The surface this binder covers has two parts: an exposed loop rich in proline and phenylalanine, and a neighboring patch of positively charged side chains on and around the strands. It belongs to the ferredoxin subunit of a non-heme iron oxygenase from Alphaproteobacteria. The binder, an 83-residue minibinder, meets it mainly with its third and fourth helices.

Target sequence: MAQIEGAFQRVARADELAEGAQRLIEVAGQRLLLCRSEGQVFAVQNRCTHDHEQLAGGVVRKCTIVCPYHGARFSLKTGAPFGPPAFEPLDTFPVREIDGHIEVGTAPTGR

Starting design: QSREELNEKLVELIKEFKEFARKAGVERYAKLLEALAKYIEVKGEDWDEEDFKSMINSIRSLHEIFEKNPEKAVSLLERWLAQ

The two are predicted to dock like this:
């Protein structure tokens, strides 16, 4: 069964996002955080679901992002919180690398 | 600190916080912490040192919330465990 993907928006050159780096981007009016970890690029909502602060400036490692305000840790792959007191996952967005550029889908992955 | 030492620290921390909860008369929270301990016993088999450190930090943060607002801490842990 074919899956229907939303439109993609070019957001950055792949070589501008180093391992562990992050970049705040805007996709279809949404503030997203673009992260590279373990060679892969991820895009997640910038708002922490625990304290509603920005995730930008947090630590990126092992495909996770740590909120800089209260230390909530989330999977960049699934959005899932690692532990309490966070309980709601982050929205994640499709990412692809084409011709040396990073493109991000305008609709969240799997809802 | 080694993975094993961090695991032992995490176990002792949960035990301490369970005891605190019982002394504060919030048995529901103590039971939720016991459920969290069982979750960690299963999932922690796959954890490295940084995973244990992250959970230790999470549980300390949750305890700080409990000290100020027990009902909020109960709600947050309950919801986290339910997913």
């Amino acid at each position: 069964m074919a899956q229907i993907e939303g439109a993609f928006q070019r957001v950055a050159r792949a070589d501008e996002l180093a391992e562990g780096a992050q970049r705040l981007i805007e996709v279809a009016g949404q503030r997203l955080l673009l992260c590279r970890s373990e060679g892969q690029v991820f895009a997640v909502q910038n708002r922490c679901t625990h304290d509603h602060e920005q995730l930008a400036g947090g630590v990126v490692r092992k495909c996770t992002i740590v909120c800089p305000y209260h230390g909530a840790r989330f999977s960049l792959k699934t959005g899932a919180p690692f532990g309490p007191p966070a309980f709601e996952p982050l929205d994640t967005f499709p990412v692809r690398e084409i011709d040396g550029h990073i493109e991000v889908g305008t609709a969240p992955t799997g809802r | 600190q080694s993975r094993e030492e961090l695991n032992e620290k995490l176990v002792e921390l949960i035990k301490e916080f369970k005891e605190f909860a019982r002394k504060a008369g919030v048995e529901r929270y103590a039971k939720l912490l016991e459920a969290l301990a069982k979750y960690i016993e299963v999932k922690g088999e796959d954890w490295d040192e940084e995973d244990f450190k992250s959970m230790i930090n999470s549980i300390r943060s949750l305890h700080e919330i409990f000290e100020k607002n027990p009902e909020k801490a109960v709600s947050l842990l309950e919801r986290w465990l339910a997913q």

All structures and binding effects here are computed, so experiments might tell a different story. Each variant is made from the best design so far and compared with it.

## Glu50Val

Q: To start with a basic question, what does Glu50Val do to predicted affinity for the target?

A: It reduces it. The binder's Glu50, on helix 3, lies against the target's Arg61, while the valine variant has no reliable modelled position on the target. A short, branched, uncharged side chain probably offers that arginine less. Glutamate stays.

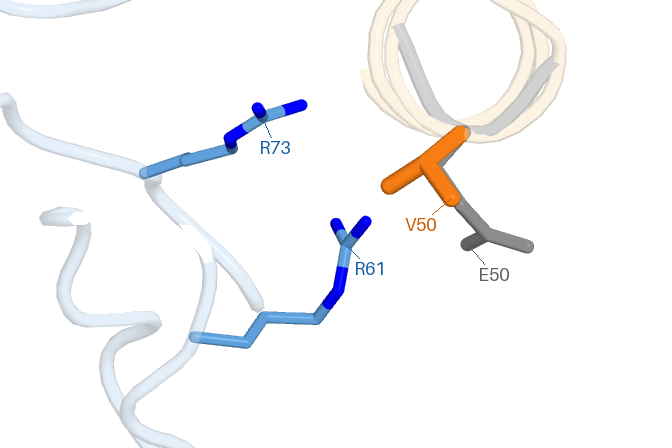
Glu50Val overlaid on the earlier pose, with the old side chain gray, the new one orange, and target Arg61 and Arg73 blue. The close-ups each come from a single predicted structure, whose polar contacts are dashed; the text follows the consensus of the predictions, so the two can differ.

## Asp51Lys

Q: Is Asp51Lys harmful or helpful?

A: Harmful, according to the prediction. Asp51, on the binder's helix 3, forms a salt bridge with target Arg73 and touches target Phe82. Lysine reverses the charge, likely turning attraction into repulsion, and no convincing bound arrangement emerges. The replacement is dropped.

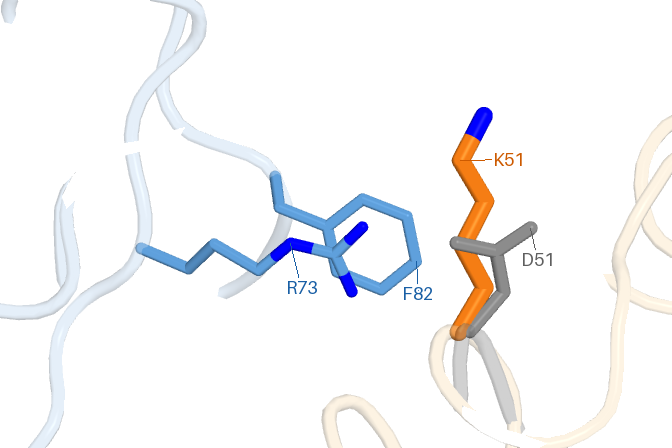
Asp51Lys superimposed on the earlier pose, beside target Arg73 and Phe82.

## Leu36Tyr

Q: Does the Leu36Tyr variant show enhanced predicted affinity over the best design so far?

A: No, diminished. The binder's Leu36 sits on helix 2 and only grazes target Pro84. Where the tyrosine variant docks is uncertain, but its bulky ring may crowd the helices that form the binding face. Leucine is kept.

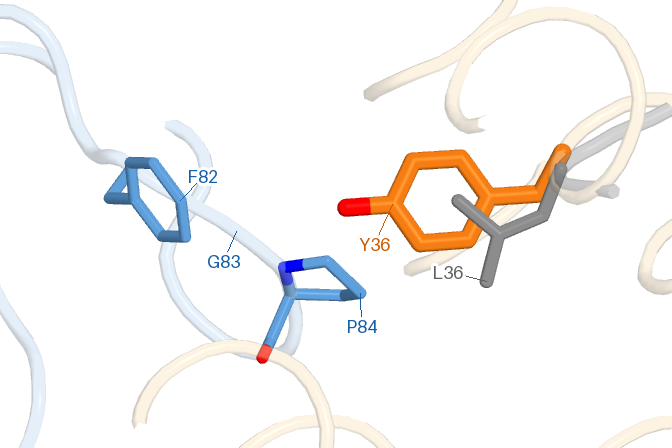
Leu36Tyr laid onto the earlier pose, near target Phe82, Gly83 and Pro84.

## Asp48Phe

Q: Does Asp48Phe cost us anything in modelled binding?

A: Yes, some predicted binding is lost. Asp48, in the binder's loop before helix 3, makes a salt bridge with target Lys62. Phenylalanine cannot supply that charge pairing, which may be why the variant has no well-defined placement. Aspartate remains.

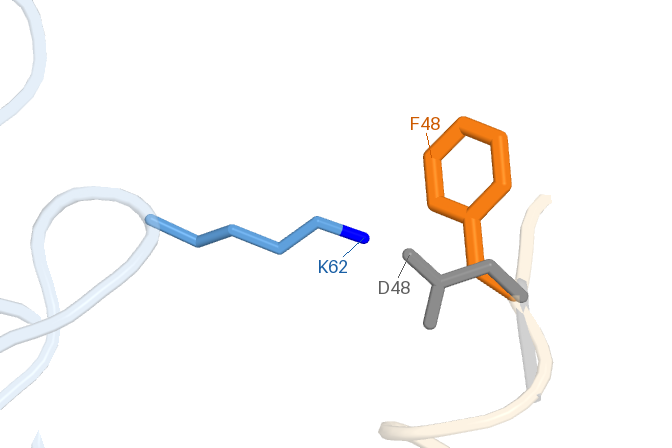
Asp48Phe overlaid on the earlier pose, with target Lys62.

## Arg79Ile

Q: What does Arg79Ile do to computed affinity?

A: It lowers it. Arg79, on the binder's helix 4, rests against target Phe87. Arginine's long chain and flat, positive tip both suit an aromatic ring, and isoleucine has neither that reach nor that charge. The variant's complex is too uncertain to confirm this explanation, and it is set aside.

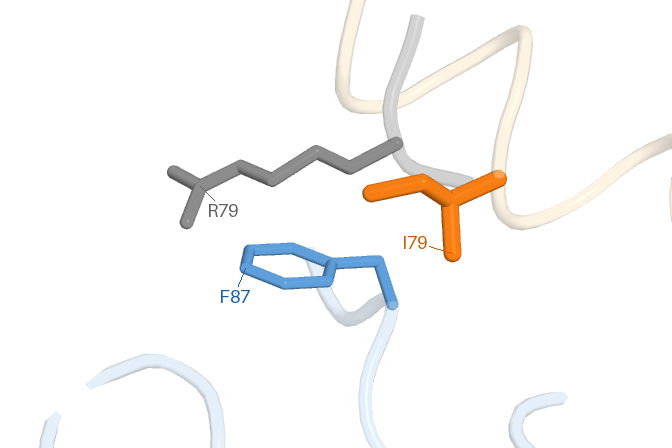
Arg79Ile beside target Phe87.

## Ser58Gly

Q: Does Ser58Gly help or harm?

A: It is predicted to harm. The binder's Ser58, on helix 3, hydrogen-bonds to the backbone of target Pro84. Glycine removes the hydroxyl and tends to loosen helices. Either effect could explain why the variant lacks a dependable fit, and serine stays.

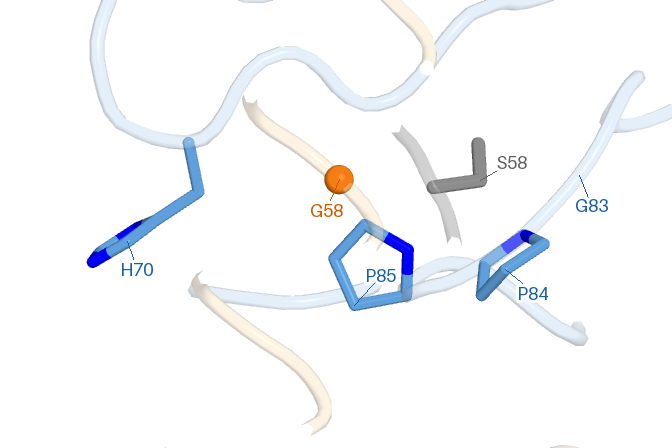
Ser58Gly with target His70, Gly83, Pro84 and Pro85.

## Arg79Ser

Q: Is the Arg79Ser variant expected to bind more tightly than the best design so far?

A: No, its expected affinity is diminished. Serine is probably too short to cover target Phe87 as the binder's arginine does, though the new contacts cannot be read with confidence. A small polar residue falls short here, as a hydrophobic one does, so arginine is retained.

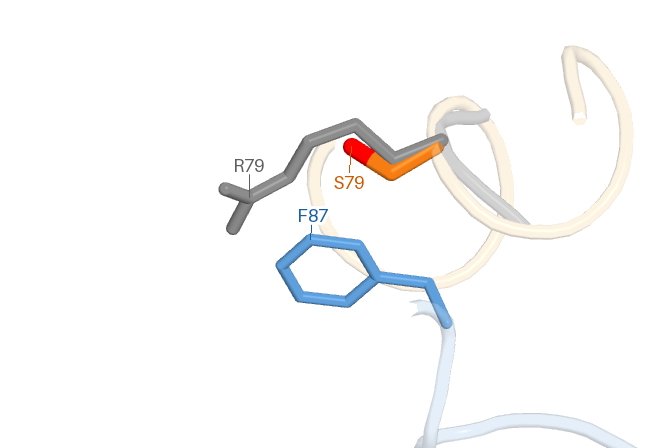
Arg79Ser superimposed on the earlier pose, next to target Phe87.

## Asp51Glu

Q: Does Asp51Glu cost anything in binding?

A: Yes, computed binding drops. Glutamate keeps the charge that pairs the binder's Asp51 with target Arg73, yet the variant cannot be placed reliably. Its extra carbon may push the acidic group out of position or crowd target Phe82. Together with the lysine result, this suggests that length matters as well as charge. Aspartate stays.

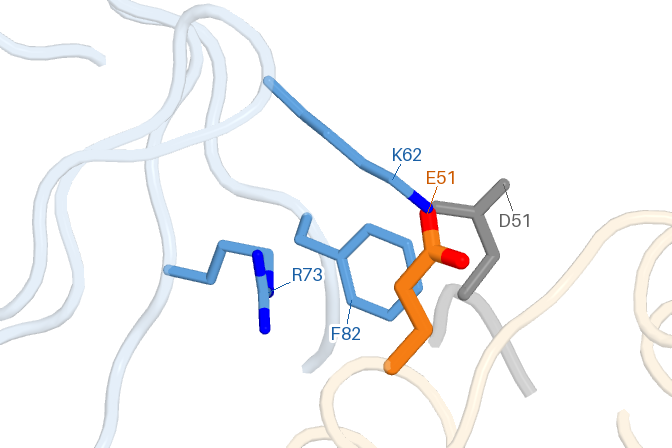
Asp51Glu among target Lys62, Arg73 and Phe82.

## Ser54Met

Q: What happens to predicted affinity with Ser54Met?

A: It falls. Ser54, on the binder's helix 3, sits against the target's Arg73 and Phe82 and hydrogen-bonds to the arginine. Methionine gives up the hydroxyl and may be too large for the space. Its binding geometry is unresolved, and the replacement is not kept.

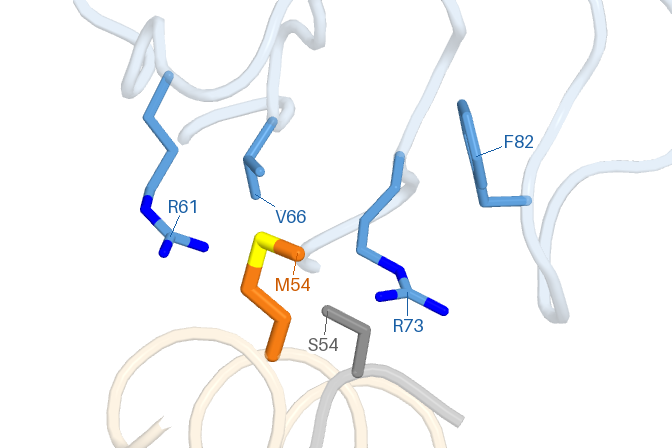
Ser54Met with target Arg61, Val66, Arg73 and Phe82.

## Arg79Asp

Q: Is Arg79Asp harmful or helpful?

A: Harmful, as modelled. The binder's arginine leans on target Phe87, whereas aspartate gives no trustworthy complex. A short, negative side chain is generally a poor partner for the face of an aromatic ring. Isoleucine, serine and aspartate all sacrifice length and positive charge, so either property could be what counts. Arginine remains.

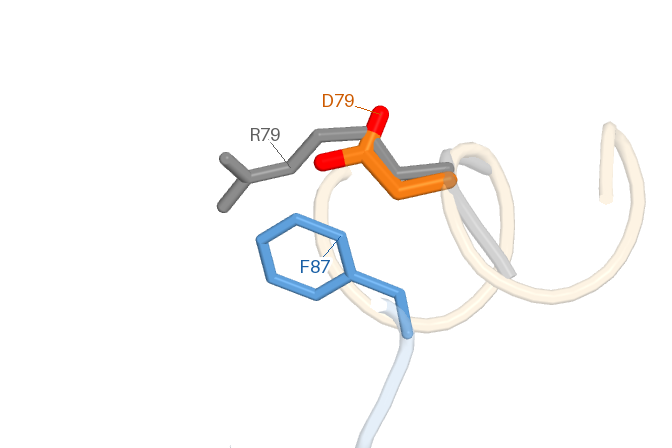
Arg79Asp laid onto the earlier pose, with target Phe87.

## Leu77Glu

Q: Does the Leu77Glu variant show enhanced affinity over the best design so far?

A: No, its predicted affinity is greatly diminished. Leu77, on the binder's helix 4, makes a nonpolar contact with target Pro84. Glutamate would bring a charge into this greasy spot, plausibly upsetting both the interface and the binder's own packing. The variant has no clear docking position and is discarded.

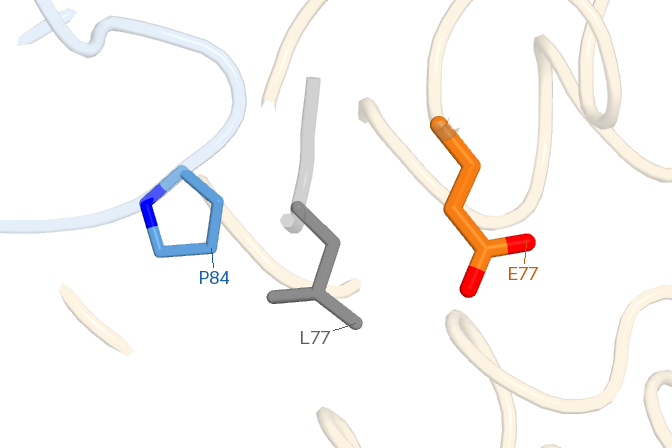
Leu77Glu overlaid on the earlier pose, near target Pro84.

## Trp80Phe

Q: Does Trp80Phe cost us anything in binding to the target?

A: No, it brings a large predicted gain. Trp80, on the binder's helix 4, touches the target's Pro81, Phe82, Gly83, Pro84 and Phe87. Phenylalanine keeps the stretch from Pro81 to Pro84 and lets go of Phe87, so the contacts alone do not explain the gain. Perhaps the smaller ring lets the helices settle more comfortably against the loop. This variant becomes the best design so far.

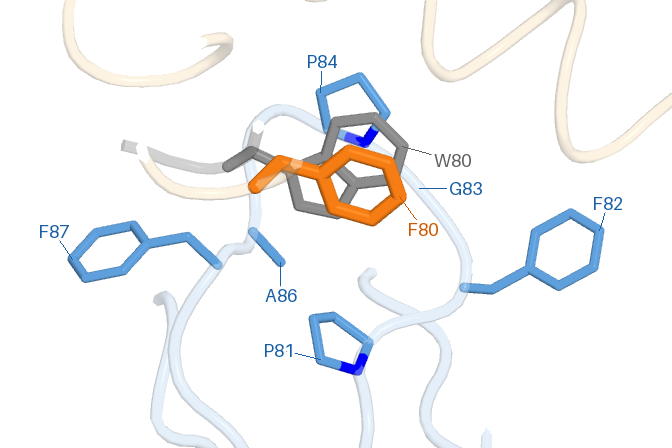
Trp80Phe against target Pro81, Phe82, Gly83, Pro84, Ala86 and Phe87.

## Glu50Phe

Q: With Phe80 now in the binder, what does Glu50Phe do to predicted affinity?

A: It raises it greatly. Where glutamate touches only target Arg61, the ring lies against the target's Arg61, Lys62 and Arg73. Elsewhere, binder Leu36 comes into firmer contact with target Pro84, while binder Asp48 loses a salt bridge that it makes with target Arg61 in the Trp80Phe design.

An aromatic face can cover the carbon stems of arginine and lysine and attract their positive tips. That may be why phenylalanine helps where the small, nonaromatic valine, tried in the starting design, does not. The replacement is carried forward alongside Trp80Phe.

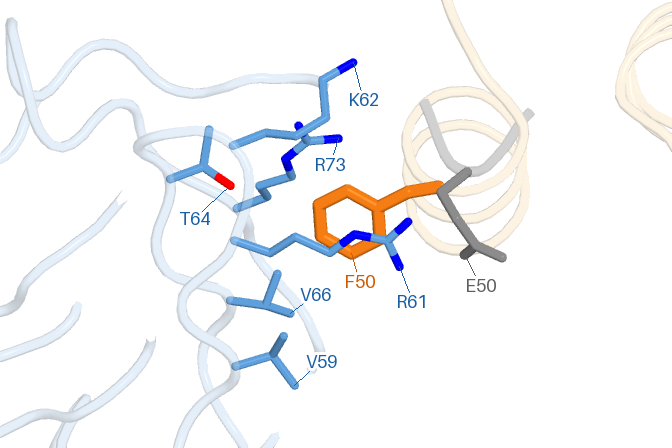
Glu50Phe with target Val59, Arg61, Lys62, Thr64, Val66 and Arg73.

## Phe80Met

Q: Is Phe80Met helpful or harmful?

A: Very harmful, by the prediction. The binder's Phe80 spans the target loop from Pro81 to Pro84, and with methionine the bound arrangement becomes doubtful. Proline rings pair well with aromatic faces, so a flexible hydrophobic chain is probably a poor substitute. Phenylalanine stays.

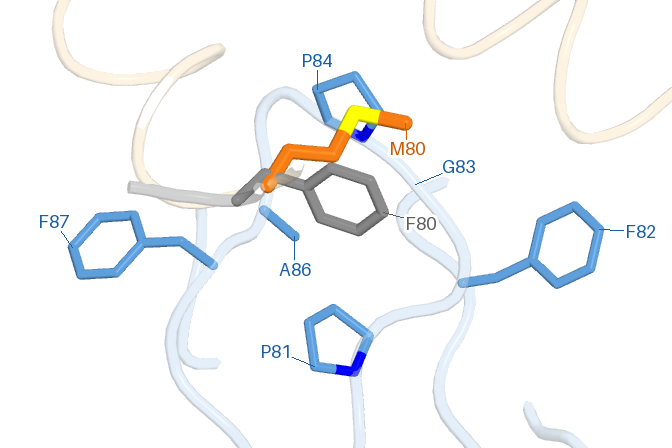
Phe80Met superimposed on the earlier pose, with target Pro81 through Pro84, Ala86 and Phe87.

## Trp47Lys

Q: Does Trp47Lys enhance computed affinity over the best design so far?

A: No, it diminishes it sharply. Trp47, in the binder's loop before helix 3, rests on target Phe82. Lysine trades a broad ring for a thin, charged chain that likely covers this phenylalanine poorly, although its actual contacts are uncertain. Tryptophan is kept.

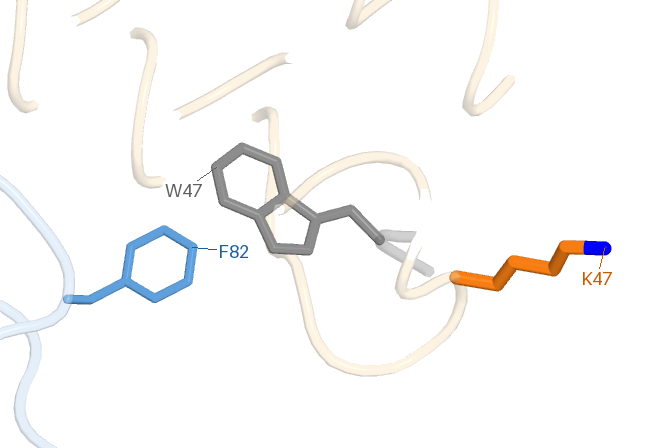
Trp47Lys laid onto the earlier pose, beside target Phe82.

## Met55Ile

Q: Is there a cost in binding for Met55Ile?

A: Yes, a large predicted one. In the best design so far, Met55 on helix 3 fits against the target's Phe82 and Gly83. Isoleucine is also hydrophobic, but yields no credible complex. Shape may be the issue, since a shorter chain that branches near the backbone cannot follow methionine's path. Methionine remains.

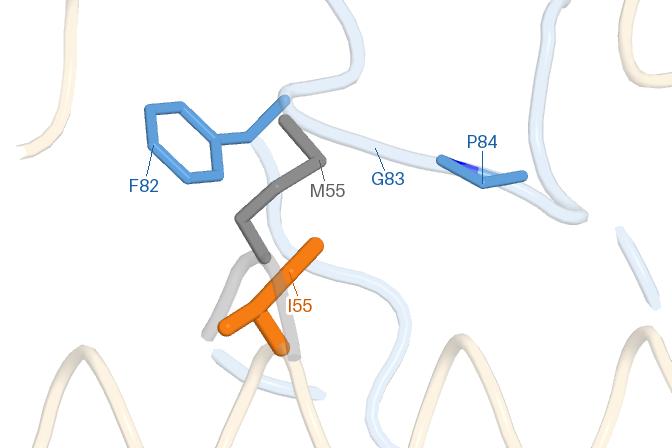
Met55Ile with target Phe82, Gly83 and Pro84.

## Phe50Met

Q: What does Phe50Met do to modelled affinity?

A: It reduces it greatly. Methionine at binder position 50 still touches target Arg61 but loses the ring's contacts with target Lys62 and Arg73. The binder's Asp48 and Asp51 gain salt bridges to target Arg61, while binder Ser61 loses touch with target Pro85. The new charge pairs apparently do not make up for those losses, which supports the idea that this patch suits an aromatic ring. Phenylalanine stays.

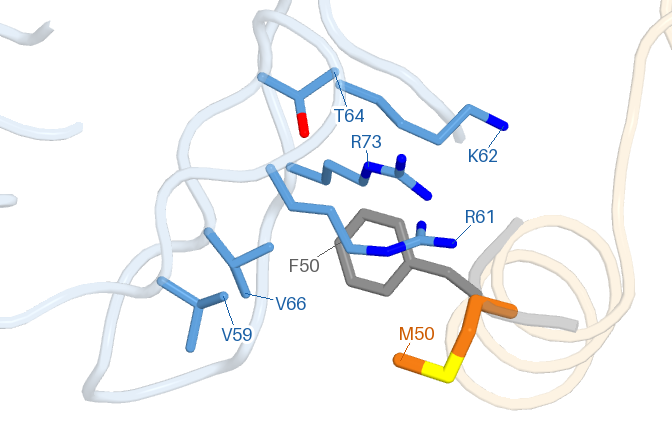
Phe50Met with target Val59, Arg61, Lys62, Thr64, Val66 and Arg73.

## What this target wants

The best design overall carries Trp80Phe and Glu50Phe, and is predicted to bind far better than the starting design, with a confidently modelled interface.

Final design: QSREELNEKLVELIKEFKEFARKAGVERYAKLLEALAKYIEVKGEDWDEFDFKSMINSIRSLHEIFEKNPEKAVSLLERFLAQ

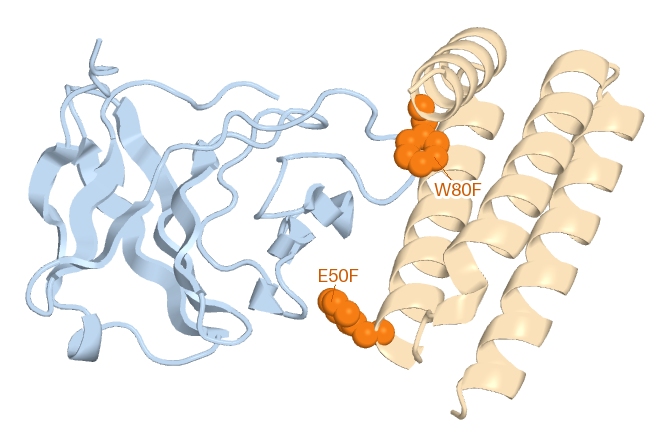
The whole final complex, with the target pale blue, the binder pale orange, and the side chains from Glu50Phe and Trp80Phe as orange spheres.

Over the target loop from Pro81 to Phe87, the predictions favor a closely fitted, largely nonpolar cover. On the binder, that means phenylalanine at 80 in preference to tryptophan or methionine, a broad ring at 47, unbranched methionine at 55, and leucines at 36 and 77 beside target Pro84. Arginine at 79 is the best partner tried for target Phe87. The binder's Leu62, Ile65 and Leu76 also cover target Pro85, though no variant tests them.

At the target's positive patch of Arg61, Lys62 and Arg73, the predictions favor phenylalanine at binder position 50, flanked by aspartates at 48 and 51 for salt bridges. They also favor small serines at 54 and 58, which hydrogen-bond to target Arg73 and the backbone of target Pro84, respectively.

They argue against putting charges at binder positions 47 and 77, removing the negative charges at 48 and 51, shortening the side chain at 58 or 79, and adding bulk at 36 or 54. Even mild replacements such as Asp51Glu and Met55Ile lower predicted binding, so this surface appears to need a match in shape as well as in chemistry.